Designing a nanobody against a DUF2019 domain-containing protein

A phenylalanine sits on a helix of this DUF2019 domain-containing protein from Butyricimonas virosa, offering a binder a flat, nonpolar ring to pack against. Our starting binder is a 118-residue nanobody. All structures here are computed, and every verdict on binding comes from a prediction about the interface, not a measurement.

The target sequence is MRKIKNVEDALILFESNVDIIHECSKSGNYRKGNRAYDHVETIVKYLLENNAIESLKTFYESSDLYLRLSAAVYLAPLDSENCYKIIKEIMDADEGWASFDAKYTLKEWSKLSDPKVYDRILAK

The starting nanobody is QVQLQESGGGLVQAGGSLRLSCAASGSIENFPTVGWYRQAPGKEREFVAAITSYGNLKYADSVKGRFTISRDNAKNTVYLQMNSLKPEDTAVYYCAVRYSILDTRMYWGQGTQVTVSS

Numbering runs sequentially along each chain, without an antibody scheme. That phenylalanine is the target's Phe100, and the nanobody's CDR2 loop lies over it. Edited residues always belong to the binder, and the residues they touch belong to the target. Each variant is built on, and compared with, the best design so far, called the baseline.

We begin with P32F in CDR1, where the proline rests on the target's Tyr104. Is it expected to increase affinity? No; little change is predicted. The ring keeps Tyr104 and reaches Asp101, while the binder's Ile101 trades the target's Thr105 for Leu112. Extra bulk seems to fit here without helping, so proline stays.

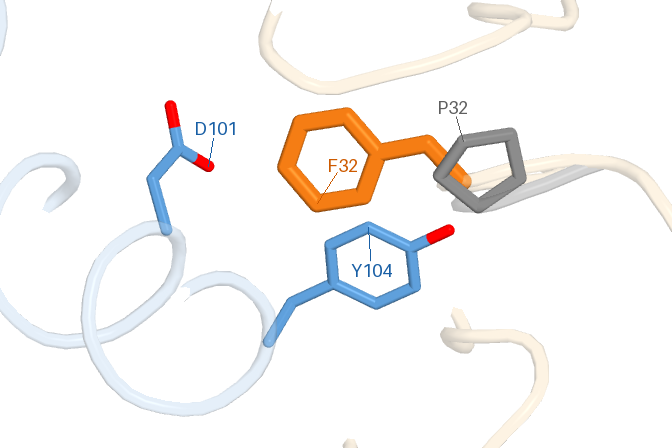
P32F is shown beside target Asp101 and Tyr104, with the old side chain gray, the new one orange and target residues blue. In every panel, a dashed line is a polar contact in that particular model; some don't hold up in repeat predictions, and the text doesn't count them.

In CDR2, Lys58 lies against the target's Trp97 and Phe100. What is the expected affinity change for K58I? None to speak of. Isoleucine keeps both rings and adds Gly96, but a nonpolar side chain alone is apparently not enough. The baseline stands.

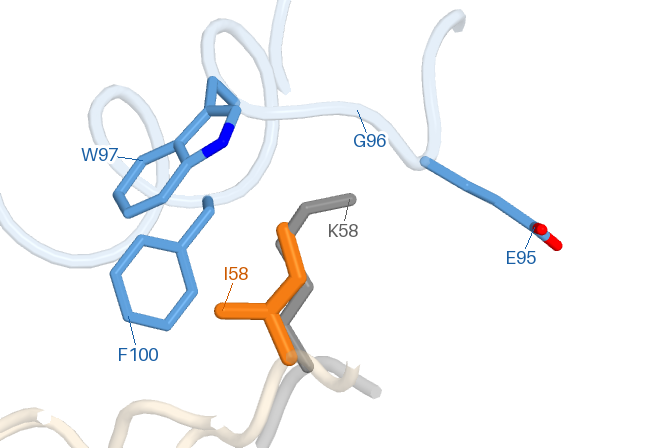
K58I is shown with target Glu95, Gly96, Trp97 and Phe100.

K58L replaces the same lysine on Trp97 and Phe100 with leucine. True or false: this variant and the baseline bind about equally? False; the variant is predicted to bind better. Leucine touches the same residues as isoleucine did, and the binder's Phe47 now also packs against the target's Lys26. Shape probably makes the difference, since leucine branches farther from the backbone and may settle better between the rings. K58L joins the baseline.

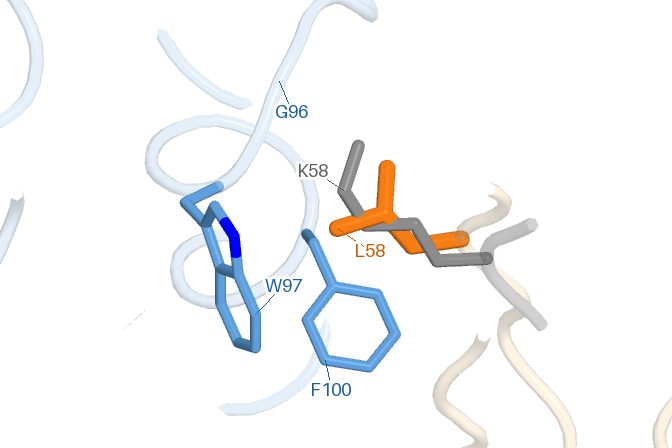
K58L is shown with target Gly96, Trp97 and Phe100.

T52Y changes a CDR2 threonine touching Phe100 and Tyr104, and M106L changes a CDR3 methionine whose backbone hydrogen-bonds to Asn34. How should this double variant rank against the baseline? Far below it in predicted binding. The model cannot place the nanobody reliably. Tyrosine may crowd the target's rings, but the edits cannot be judged separately, and both are dropped.

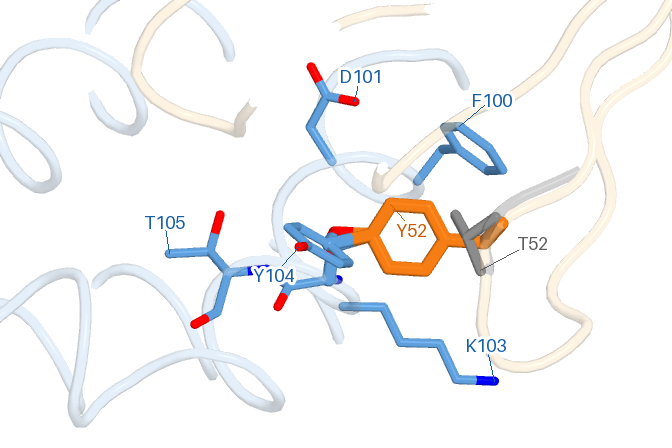
T52Y is shown with target Phe100, Asp101, Lys103, Tyr104 and Thr105.

Tyr54 in CDR2 packs against Tyr104, Lys107 and Glu108, and hydrogen-bonds to that glutamate. Asp103 in CDR3 leans on the target's Tyr37. Does Y54F with D103G compromise binding? Yes, severely, by the prediction. Phenylalanine has no hydroxyl and loses Glu108, glycine only grazes Tyr37, and several neighboring CDR3 contacts disappear. Either edit could contribute, and neither is kept.

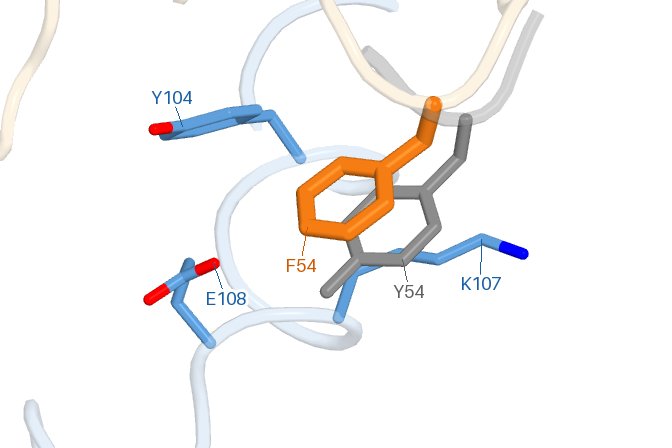
Y54F is shown with target Tyr104, Lys107 and Glu108.

Ile51 in CDR2 hardly reaches Phe100. What is your best estimate: does I51V strengthen, weaken or preserve binding? It preserves it, by this estimate. Valine is just as peripheral, so losing one carbon probably matters little to the interface. Isoleucine stays.

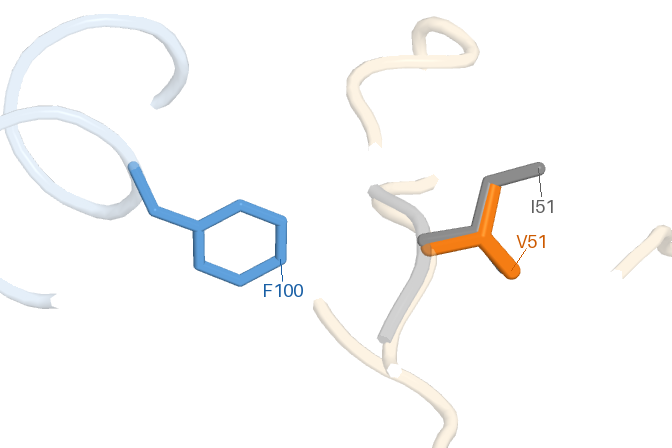
I51V is shown with target Phe100.

Y54L and D103E revisit the tyrosine on Tyr104, Lys107 and Glu108 and the aspartate on the target's Tyr37. Is this pair expected to increase affinity? No; a large decrease is expected. Glutamate keeps Tyr37 and adds a hydrogen bond to it through its own backbone, but leucine loses Glu108. Both variants at position 54 give up that partner, which suggests the tyrosine's hydroxyl matters, though neither tests it alone. The pair is discarded.

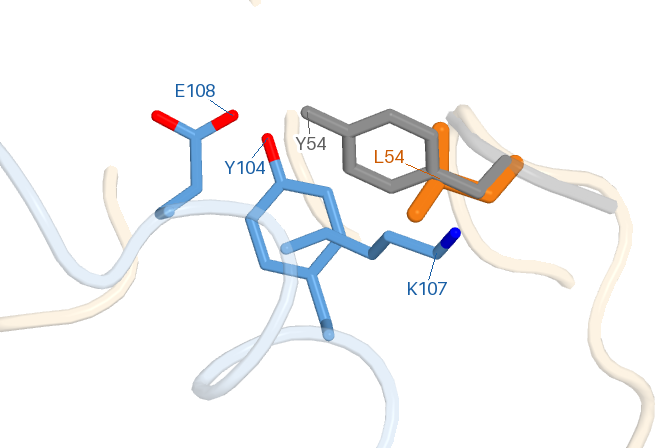
Y54L is shown with target Tyr104, Lys107 and Glu108.

The binder's Ile101, in CDR3, touches the target's Tyr104, Thr105 and Leu112. What affinity change is expected for I101L? Essentially none. Leucine keeps the same partners, so this spot seems less particular about branching than position 58. The baseline is unchanged.

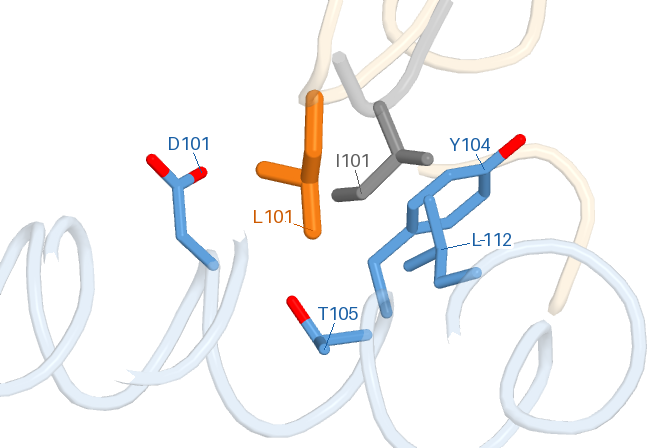
I101L is shown with target Asp101, Tyr104, Thr105 and Leu112.

L58F puts an aromatic ring where leucine meets Gly96, Trp97 and Phe100. Is it true that this variant binds about as well as the baseline? No; it is predicted to bind far worse, and no dependable binding geometry emerges. Aromatic neighbors do not guarantee room for another ring, and this space probably suits a slimmer side chain. Leucine stays.

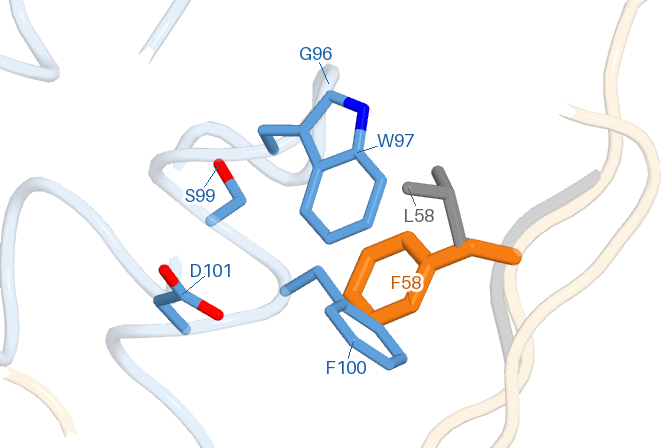
L58F is laid onto the earlier design's pose, with target Gly96, Trp97, Ser99, Phe100 and Asp101.

T52N swaps the threonine on Phe100 and Tyr104 for asparagine. Where should it rank against the baseline? Above it in predicted binding. Asparagine keeps only Phe100, the binder's Asn56 now reaches that ring too, and the binder's Ile101 loses Tyr104. These contacts do not clearly explain the gain, although CDR2 may sit more comfortably around Phe100. T52N is carried forward.

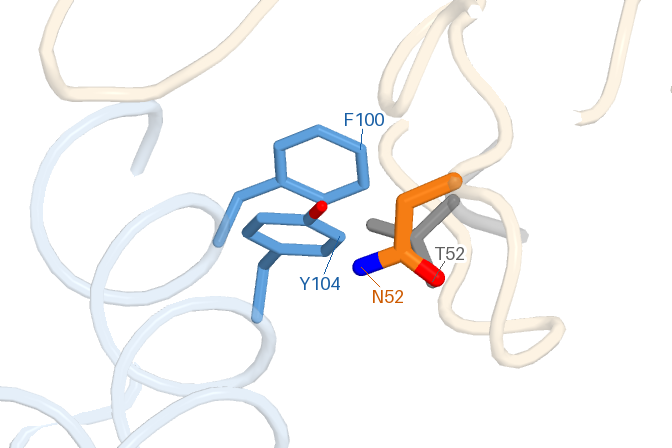
T52N is shown with target Phe100 and Tyr104.

N52R replaces that asparagine on Phe100 with a long, charged side chain. Does it compromise binding? Yes, the predicted loss is large, and the model finds no trustworthy placement. Together with the tyrosine variant, this suggests that position 52 has room only for a compact residue. Asparagine remains.

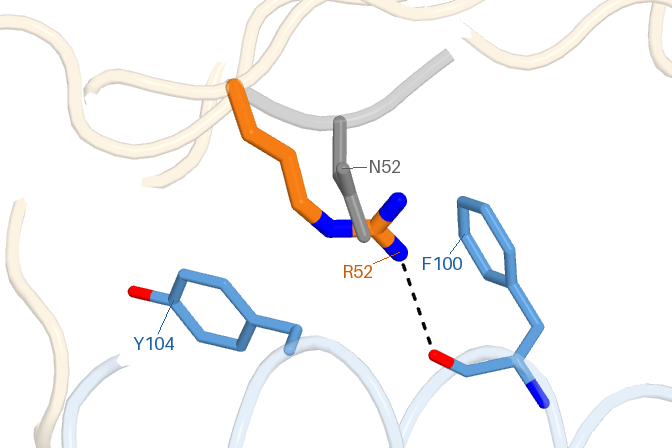
N52R is shown with target Phe100 and Tyr104.

In CDR3, Ser100 has no consistent partner, while Arg105 lies against the target's Asn34 and Tyr37. Would you estimate that S100R with R105F strengthens, weakens or preserves binding? It strengthens it, by this estimate. The new Arg100 packs against and hydrogen-bonds to the target's Tyr37, and Phe105 meets Trp97. The binder's Leu102 gains Tyr66 and Leu69, giving up Tyr74, Leu112 and its backbone hydrogen bond to Tyr37. The loop appears to reseat, with one arginine taking over from another as a ring covers the tryptophan. The credit belongs to the pair, and both edits join the baseline.

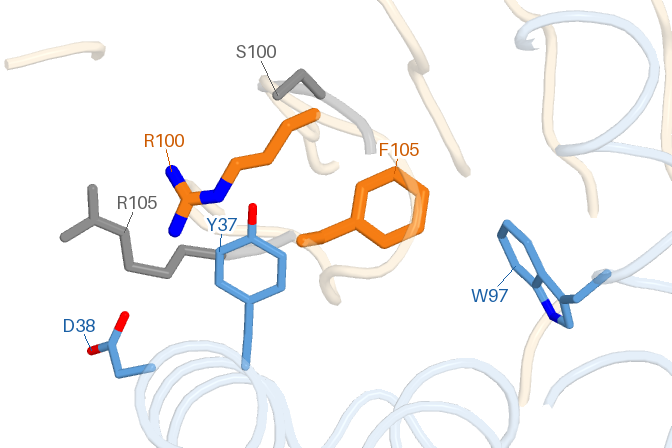
R105F and S100R are shown with target Tyr37, Asp38 and Trp97, with the old binder laid onto the new pose.

Pro32 still rests on Tyr104, and the binder's Asp103 now hydrogen-bonds to Asn34 as well as touching the target's Tyr37. Is P32I with D103G expected to increase affinity? No; it should stay about level. Isoleucine keeps Tyr104, glycine makes only glancing contacts, and the binder's Arg100 switches its hydrogen bond from Tyr37 to Asn34, perhaps compensating. That D103G is tolerated here adds suspicion to Y54F in the earlier pair, though CDR3 has changed since. Neither edit is adopted.

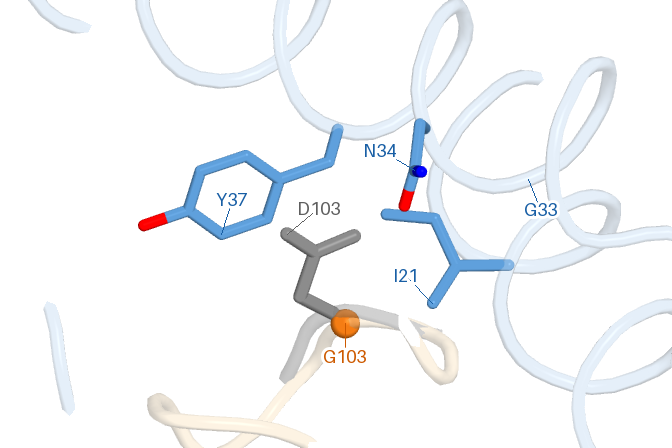
D103G is shown with target Ile21, Gly33, Asn34 and Tyr37.

What affinity change is expected when P32I alone replaces the proline on Tyr104? None of note. Isoleucine holds the same contact, while the binder's Ile101 gains Val73 and its Thr104 loses a backbone hydrogen bond to Asn34. Position 32 seems to accept various nonpolar shapes, and proline stays.

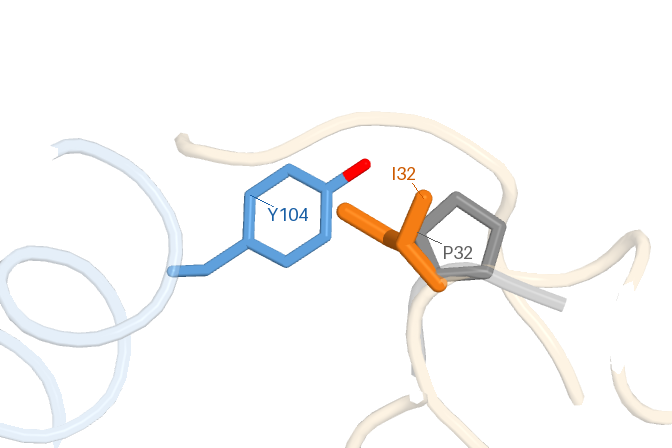
P32I is shown with target Tyr104.

Asn56 in CDR2 touches Phe100 and Lys103, and Leu102 in CDR3 sits among Tyr66, Leu69, Ser70 and Val73. True or false: the variant with N56F and L102V binds about as well as the baseline? False; its predicted binding is far worse. Phe56 keeps Lys103 but exchanges Phe100 for Lys107. Val102 leaves its patch for the target's Tyr37, and the binder's Asp103 loses Asn34 and Tyr37. Valine may be too short for the patch, but the ring could also be responsible. Both are dropped.

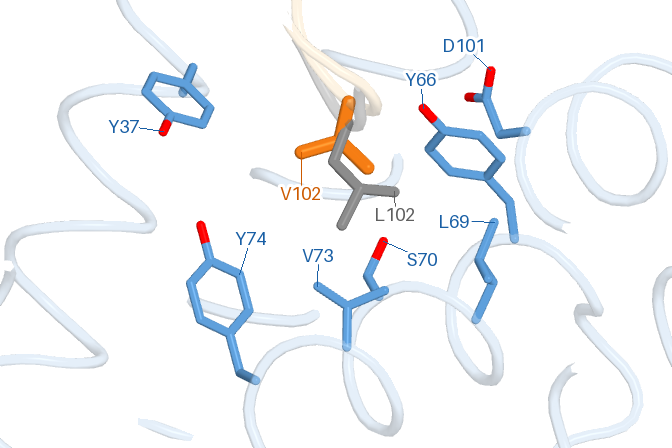
L102V is shown with target Tyr37, Tyr66, Leu69, Ser70, Val73, Tyr74 and Asp101.

The best design overall carries T52N, K58L, S100R and R105F. It is predicted to bind far better than the starting nanobody, and its interface is modelled with confidence.

Its sequence is QVQLQESGGGLVQAGGSLRLSCAASGSIENFPTVGWYRQAPGKEREFVAAINSYGNLLYADSVKGRFTISRDNAKNTVYLQMNSLKPEDTAVYYCAVRYRILDTFMYWGQGTQVTVSS

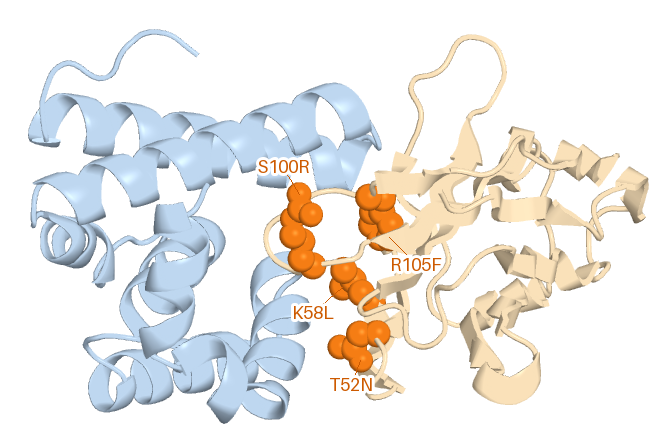
The final complex is shown with the target pale blue, the binder pale orange and side chains that differ from the start as orange spheres.

What does this target want from a binder? The predictions favor a close fit around its Trp97 and Phe100, with leucine at binder position 58 and a compact asparagine at 52. In CDR3, they favor the pairing of Arg100 on the target's Tyr37 with Phe105 on Trp97. They also support keeping binder Tyr54 for its hydrogen bond to Glu108, Asn56 beside Phe100, and Leu102 in the patch around Tyr66 and Leu69, although that evidence comes from paired edits.

Other contacts go untested but are present in both the starting and final models. The binder's Arg98 forms a salt bridge with the target's Asp101, and its framework Tyr37 and Phe47 hydrogen-bond to the backbone of the target's Ser25 and Lys26. The nonpolar swaps tried at binder positions 32, 51 and 101 make little predicted difference. Above all, the predictions argue against crowding Phe100 with a long or bulky side chain at binder position 52 or an aromatic ring at 58.